# A nanobody against a Tox-ART-HYD1 domain

The surface covered by this nanobody is a helical stretch and the neighbouring strands of a Tox-ART-HYD1 domain-containing protein from Blattoidea. All structures and binding effects here are computed, and only experiments could confirm them.

Target sequence: MVMLYHYTSSDGCFGIISEGFIRSSKDTTRDAMLGQGVYLTSPPPWTDGKKIVMNNWDGQSESVFLDKLDHINYFIAFDSRYLHFVRKASGPRDVWMVPYDIDLDKVPHSIHMRGSNVTVAESLGYL

Starting nanobody: EVQLVESGGGLVQAGGSLRLFCAASGFTVSSYIMAWLRQAPGKRREWVALIFPDGSLDYADSVKDRFTISRDNAKNTVSLQMNSLKPEDTAIYFCARLTSIGRFLWGQGTQVTVSS

Structure prediction before any mutation:
């Protein structure tokens, strides 16, 4: 059992809570050799934000890292036991993926603002 | 009956200010995530500001440092102070309550028009 996190921006979080889904990426990146899907990572929310950004995005400049810090303002947490067909990429980065849109009505999860006690939502999945 | 009613919209010149109000009935605003959203003609509805039950706030980048969301628990209202208004802020503004993921309670909206 591994806890997996989908880190996202304020805009991303609002989109997720409005639709009830985390949509799969339609674009494959050079570092995302797992293909189209919802990308996840195991570094927990108390990890230094720069380390999360460095794991999730390629970039060497301080401006790239600062720009991407806003992209980890929120996270959705999952227990990997409830994520069907979850795969981990080989290599030095901590990258996991499911090959489908995650329906938050069907998968146990919690949604939080990073660095605070704010819980946006939580669910046990099927009710 | 659960209801949200927005007010305070109007016509204002660029650089001006407006304060919007959202009166809630049938539920306590401090128990929910409350939001302001806006929709300009021909565009998707976009979020503007959020206030969480514990009082934490978040803003869309386009309004950060110009708009302030606040809550008056005694009056059961949510407000949006809008300063340094721009023509691109012209929209219908909606107050919303997040009832559950994927489900919002909306008001009918109040028009804000910013002239150049």
């Amino acid at each position: 059992m591994v806890m997996l996190y989908h880190y996202t921006s304020s805009d991303g979080c609002f989109g997720i809570i409005s639709e009830g889904f985390i949509r799969s990426s339609k674009d494959t990146t050079r570092d995302a050799m797992l293909g189209q899907g919802v990308y996840l990572t195991s570094p927990p929310p108390w990890t230094d934000g720069k380390k999360i950004v460095m794991n999730n995005w390629d970039g060497q400049s301080e401006s790239v890292f600062l720009d991407k810090l806003d992209h980890i303002n929120y996270f959705i947490a999952f227990d990997s036991r409830y994520l069907h067909f979850v795969r981990k990429a080989s290599g030095p980065r901590d990258v996991w993926m499911v090959p489908y849109d995650i329906d938050l009505d069907k998968v146990p999860h919690s949604i939080h603002m990073r660095g605070s006690n704010v819980t946006v939502a939580e669910s046990l999945g099927y009710l | 009956e659960v209801q949200l009613v927005e007010s305070g919209g109007g016509l204002v010149q660029a650089g001006g200010s407006l304060r919007l109000f959202c009166a809630a009935s049938g539920f306590t605003v401090s128990s929910y995530i409350m939001a302001w959203l806006r929709q300009a003609p021909g565009k998707r509805r976009e979020w503007v500001a959020l206030i969480f039950p514990d009082g934490s706030l978040d803003y869309a980048d386009s309004v950060k440092d110009r708009f302030t969301i606040s809550r008056d628990n005694a009056k059961n209202t949510v407000s949006l102070q809008m300063n340094s208004l721009k023509p691109e802020d012209t929209a219908i503004y909606f107050c919303a309550r997040l009832t559950s993921i994927g489900r919002f309670l909306w008001g009918q909206g109040t028009q804000v028009t910013v002239s150049s």

Numbering is sequential along each chain, with no antibody scheme. The target offers a greasy patch of Phe14, Ile17, Met113, Val118 and Val120, alongside the hydroxyls of Ser10 and Tyr74. Each trial edits the binder and is compared with the reference, the best design so far.

## Where CDR2 and CDR3 meet the target

What does Phe52Gln + Ile101Thr, in CDR2 and CDR3, do? Predicted affinity decreases sharply. In the reference, Phe52 lies against the target's Tyr74, Met113, Val118 and Val120, and Ile101 against its Ile17, Gly20, His109 and Ala121. The variant has no reliable pose. Lost hydrophobic contact is a plausible cause, but neither edit can be singled out.

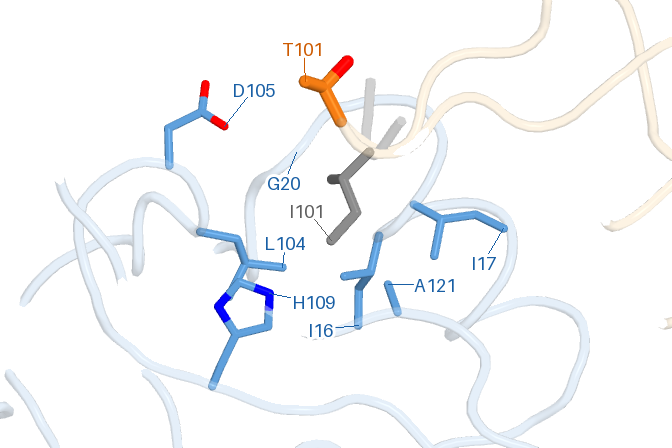
Ile101Thr overlaid on the reference pose near target Ile17, Gly20, His109 and Ala121, with the old side chain gray, the new one orange and target residues blue. Dashes in these pictures mark polar contacts in a single prediction; the text follows the consensus of the predictions, so the two can differ.

How does Asp58Glu + Ile101Gln, in the same loops, fare? It comes out ahead in the prediction and becomes the reference. The longer Glu58 keeps the hydrogen bonds to target Ser10 and Tyr74 and also reaches Phe14. Gln101 gives up the isoleucine's packing and only grazes target Ala121, Glu122 and Ser123.

The pose shifts too. In the binder's framework, Arg44 gains a salt bridge to target Glu19, though near the like-charged Arg23, and Arg45 gains a backbone hydrogen bond to target Ser18. Binder Leu37, Trp47 and Phe52 lose contact with target Phe14, Ser10 and Tyr74, respectively. The credit belongs to the pair of edits, and both carry forward.

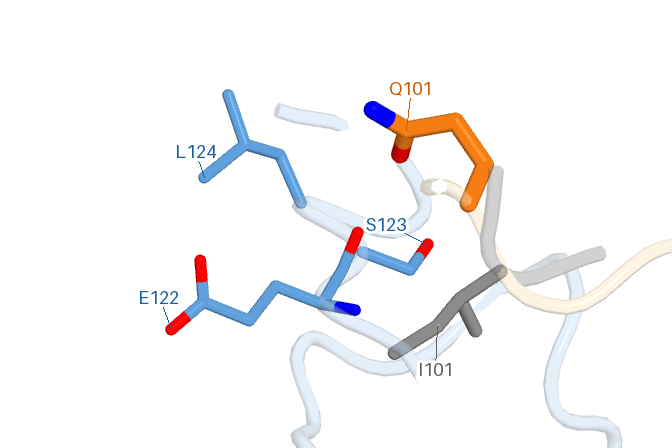
Ile101Gln near target Glu122, Ser123 and Leu124, with the old binder overlaid on the new pose.

## The CDR3 loop

What follows from Thr99Met + Gly102His? The variant is far less likely to bind, by the model. Thr99 only brushes target Val120, and Gly102 brushes Ile17 and Ala121. With both enlarged, no dependable pose emerges. The extra bulk may crowd the interface or bend the loop.

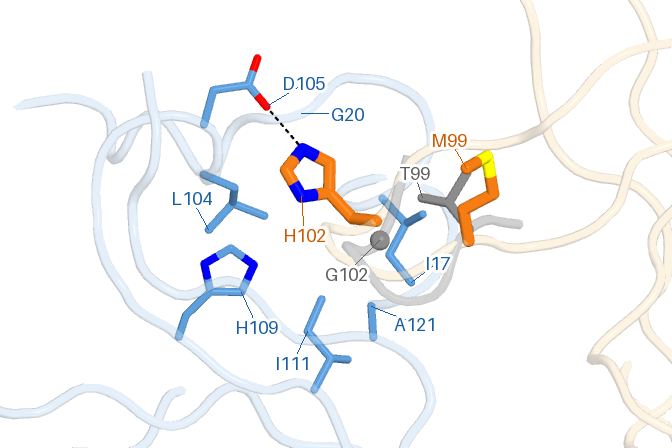
Thr99Met + Gly102His with target Ile17, Gly20, Asp105, His109 and Ala121.

And Thr99Ser? It underperforms badly in silico. Serine keeps the same faint contact with target Val120, so the contacts do not explain the drop. Threonine's branched side chain may help shape CDR3.

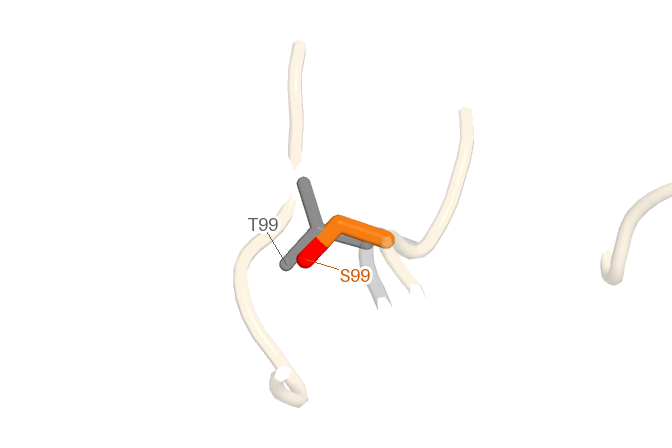
Thr99Ser, with no target residue close enough to be drawn.

## Around the target's Phe14 and Ile17

How does Phe52Tyr in CDR2 compare? Predicted affinity falls steeply. Phe52 now rests on target Phe14, Met113 and Val118, whereas the tyrosine variant cannot be placed with confidence. This nonpolar patch probably has little to offer a hydroxyl, which would also fit the earlier result involving glutamine here.

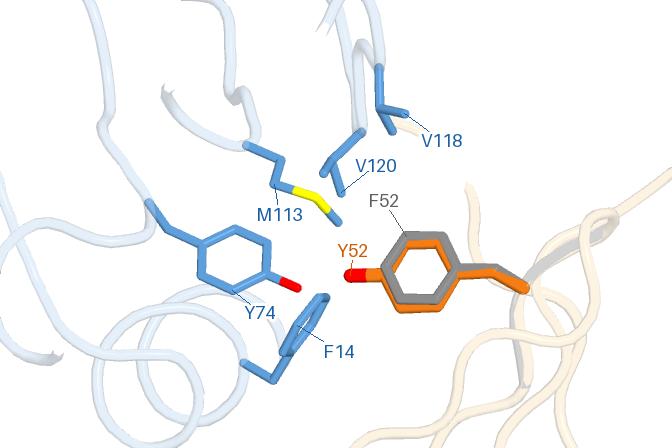
Phe52Tyr overlaid on the reference pose beside target Phe14, Tyr74, Met113, Val118 and Val120.

What about Leu50Phe + Thr99Ala, in CDR2 and CDR3? The pair comes out far behind in the prediction. Leu50 sits against target Phe14 and Thr99 skims Val120, but the variant's pose is uncertain. One edit adds bulk and the other removes a branch and a hydroxyl, and this trial cannot separate their effects.

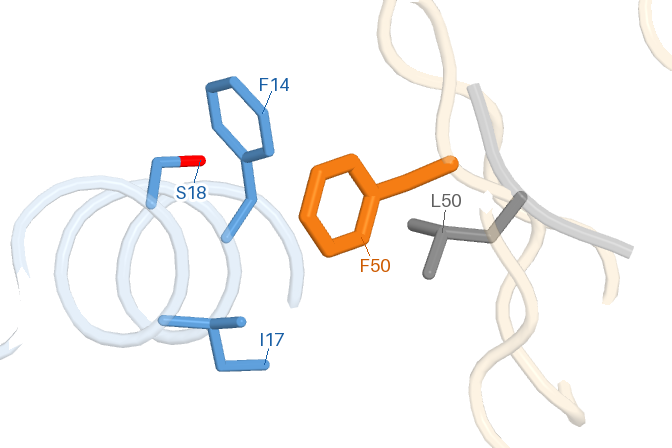
Leu50Phe with target Phe14, Ile17 and Ser18.

Does Phe104Met in CDR3 change things? By the model, binding becomes much less likely. Phe104 covers target Ile17 and Ser18, and with methionine no convincing pose is found. A flexible chain may be a poor substitute for a flat, nonpolar ring against this helix.

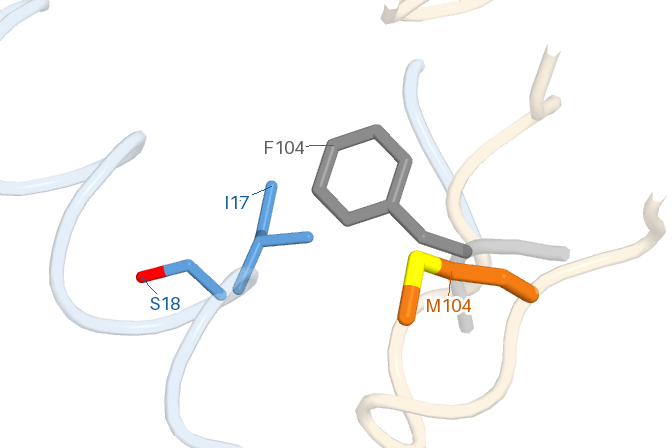
Phe104Met beside target Ile17 and Ser18.

## The CDR2 turn and the strand at Val120

What happens with Asp54Gly in CDR2? Predicted affinity increases, and this variant becomes the reference, keeping Glu58 and Gln101. Neither aspartate nor glycine makes lasting contact with the target, so the contacts leave the gain unexplained. Glycine might ease the loop's turn, or shedding a negative charge might help.

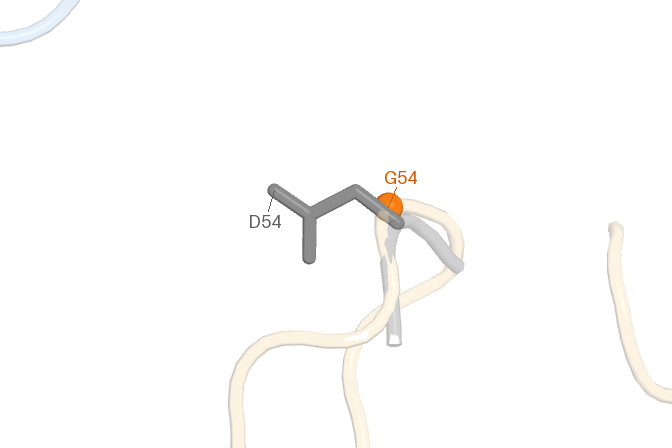
Asp54Gly, with no target residue near enough to be drawn.

Where does Ile33Phe in CDR1 land? It finishes far behind in the prediction. Both side chains lean on target Val120, but with phenylalanine the pose moves. The backbone hydrogen bonds linking binder Arg45 to target Ser18 and binder Asp61 to target Asp11 disappear. The larger ring seems to keep its local contact at the expense of the fit elsewhere.

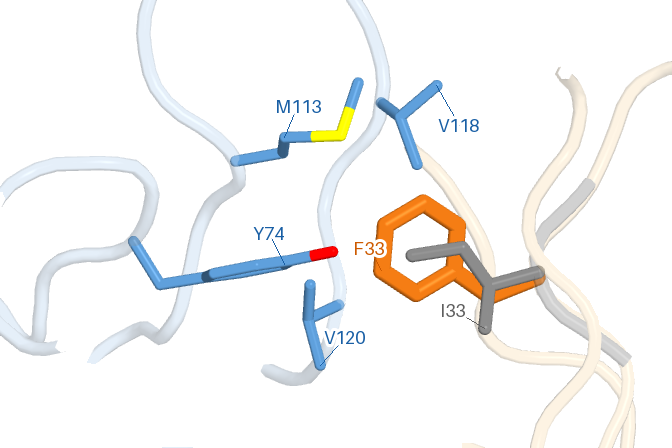
Ile33Phe near target Tyr74, Met113, Val118 and Val120, with the old binder overlaid on the new pose.

What is the effect of Leu98Phe in CDR3? Predicted affinity decreases greatly. Leu98 makes only glancing contact with target Ile17 and Val120, and the variant has no trustworthy pose. Light contact apparently need not mean there is room for a rigid ring.

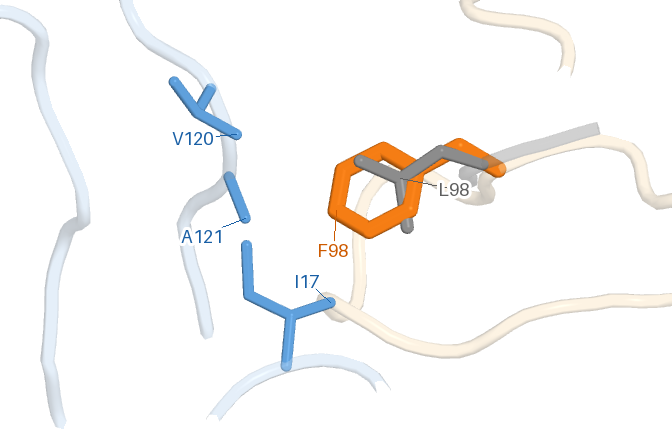
Leu98Phe with target Ile17, Val120 and Ala121.

## Along the helix and out to Glu122

How does Leu50Phe do on its own? It underperforms in silico. Phenylalanine meets target Phe14 as leucine did, but binder Glu58 no longer nestles against target Ser10, and binder Asp61 loses its backbone hydrogen bond to target Asp11. The added bulk may disturb these neighbouring contacts. The drop is milder than with Thr99Ala included, although the reference has since changed.

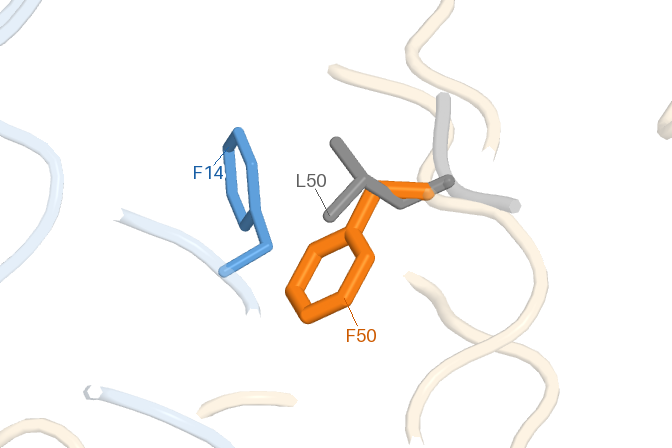
Leu50Phe beside target Phe14.

What comes of Glu58His in CDR2? The design is much less likely to bind, by the model. Glu58 hydrogen-bonds to target Ser10 and Tyr74 while lying against them and Phe14. The histidine variant cannot be reliably positioned. Its ring probably cannot match the way a carboxylate accepts bonds from these hydroxyls.

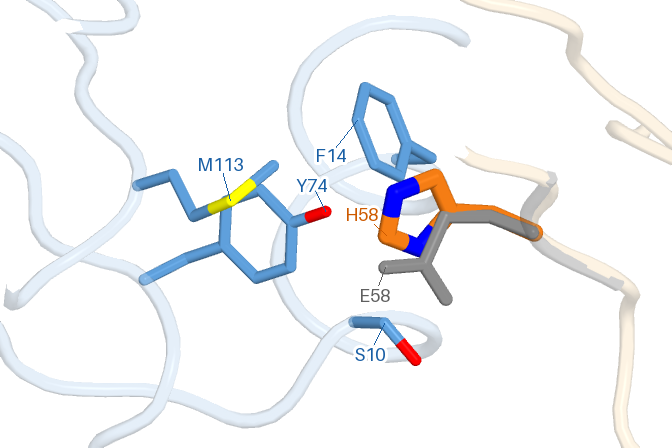
Glu58His overlaid on the reference pose near target Ser10, Phe14, Tyr74 and Met113.

How does Phe104His in CDR3 turn out? It underperforms by a wide margin in silico. Phenylalanine's contact with target Ile17 and Ser18 gives way to an unresolved pose. Histidine is flat but smaller and more polar, so together with methionine it suggests that both shape and hydrophobicity matter here.

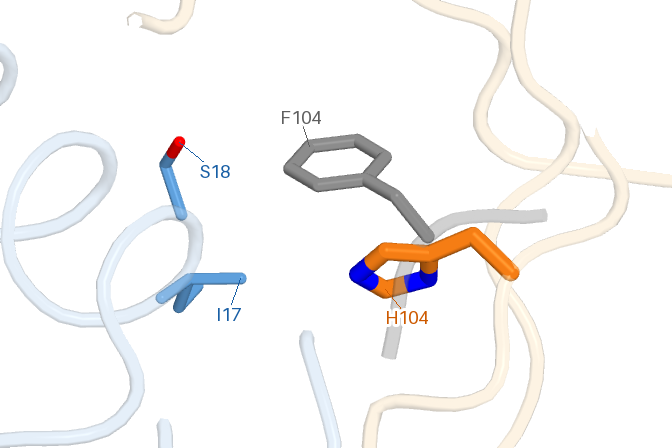
Phe104His overlaid on the reference pose beside target Ile17 and Ser18.

What does Glu58Gln in CDR2 bring? Predicted affinity drops heavily. Glutamine has glutamate's reach, yet the model cannot settle on a pose. Since aspartate and glutamate both bond to target Ser10 and Tyr74, the charged carboxylate is probably what these hydroxyls favor.

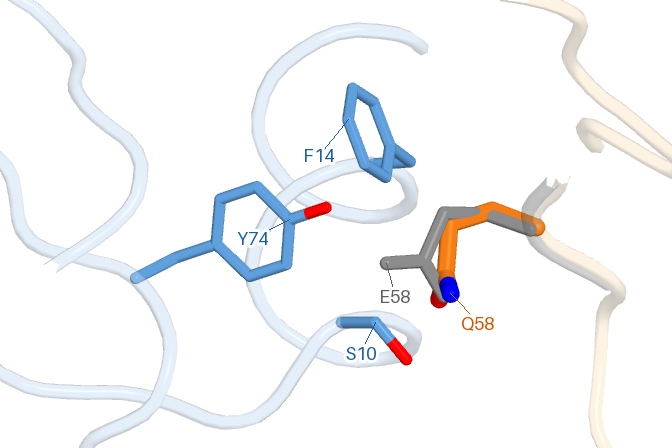
Glu58Gln overlaid on the reference pose near target Ser10, Phe14 and Tyr74.

And Leu50Lys in CDR2? It comes out well behind in the prediction, by a large margin. Leucine's contact with target Phe14 is replaced by no clear arrangement of the chains. Burying a charge there is likely costly. Taken with phenylalanine, this points to a medium-sized nonpolar residue at position 50.

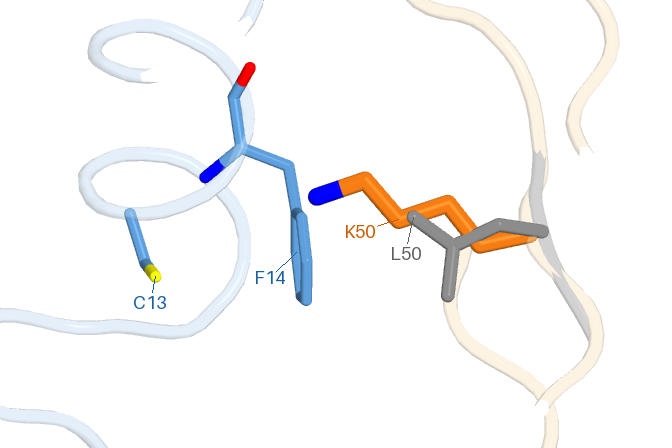
Leu50Lys overlaid on the reference pose beside target Cys13 and Phe14.

What does Ser100Val in CDR3 do? Predicted affinity stays about the same, and the reference is kept. Both residues form a backbone-to-backbone hydrogen bond with target Glu122. That bond does not use the side chain, which may explain the tolerance.

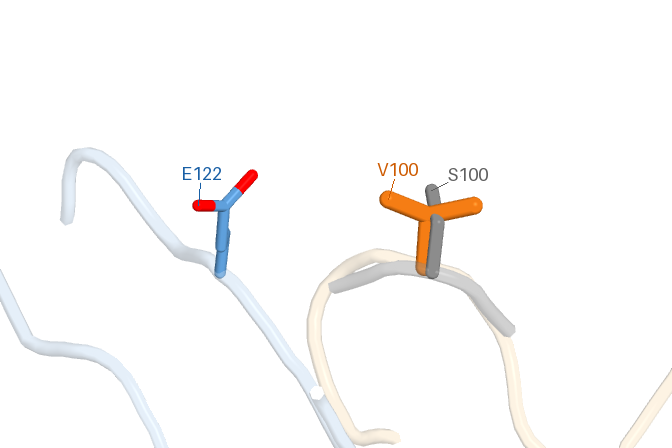
Ser100Val beside target Glu122.

## The whole interface

The best design carries Asp54Gly + Asp58Glu + Ile101Gln. It comes out far ahead of the start in the prediction, with moderate confidence in its modelled interface.

Final nanobody: EVQLVESGGGLVQAGGSLRLFCAASGFTVSSYIMAWLRQAPGKRREWVALIFPGGSLEYADSVKDRFTISRDNAKNTVSLQMNSLKPEDTAIYFCARLTSQGRFLWGQGTQVTVSS

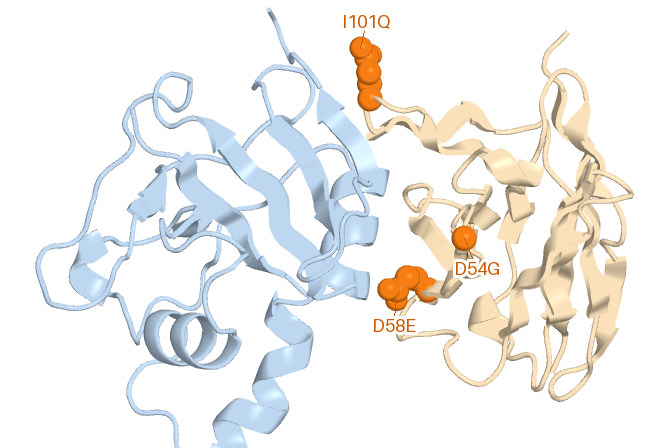
The final complex, with the target pale blue, the binder pale orange and Asp54Gly + Asp58Glu + Ile101Gln as orange spheres.

The predictions favor closely fitted nonpolar side chains over the target's greasy patch: binder Leu50 and Trp47 on Phe14, Phe52 on Phe14, Met113 and Val118, Ile33 on Val120, and Phe104 on Ile17 and Ser18. They also favor an acid at binder position 58, facing target Ser10 and Tyr74.

Around this core, binder Arg44 and Arg103 form salt bridges with target Glu19 and Asp105, and binder Arg45, Asp61 and Ser100 make backbone hydrogen bonds with target Ser18, Asp11 and Glu122. Of these binder positions, only 100 was varied, and it accepts valine. Glycine is preferred to aspartate at 54 and threonine to serine at 99, while Gln101 is supported only together with Glu58.

The predictions advise against larger rings at binder positions 33, 50 and 98, added polarity or charge at 50, 52 and 104, a flexible chain at 104, enlarging 99 and 102 together, and removing the negative charge at 58.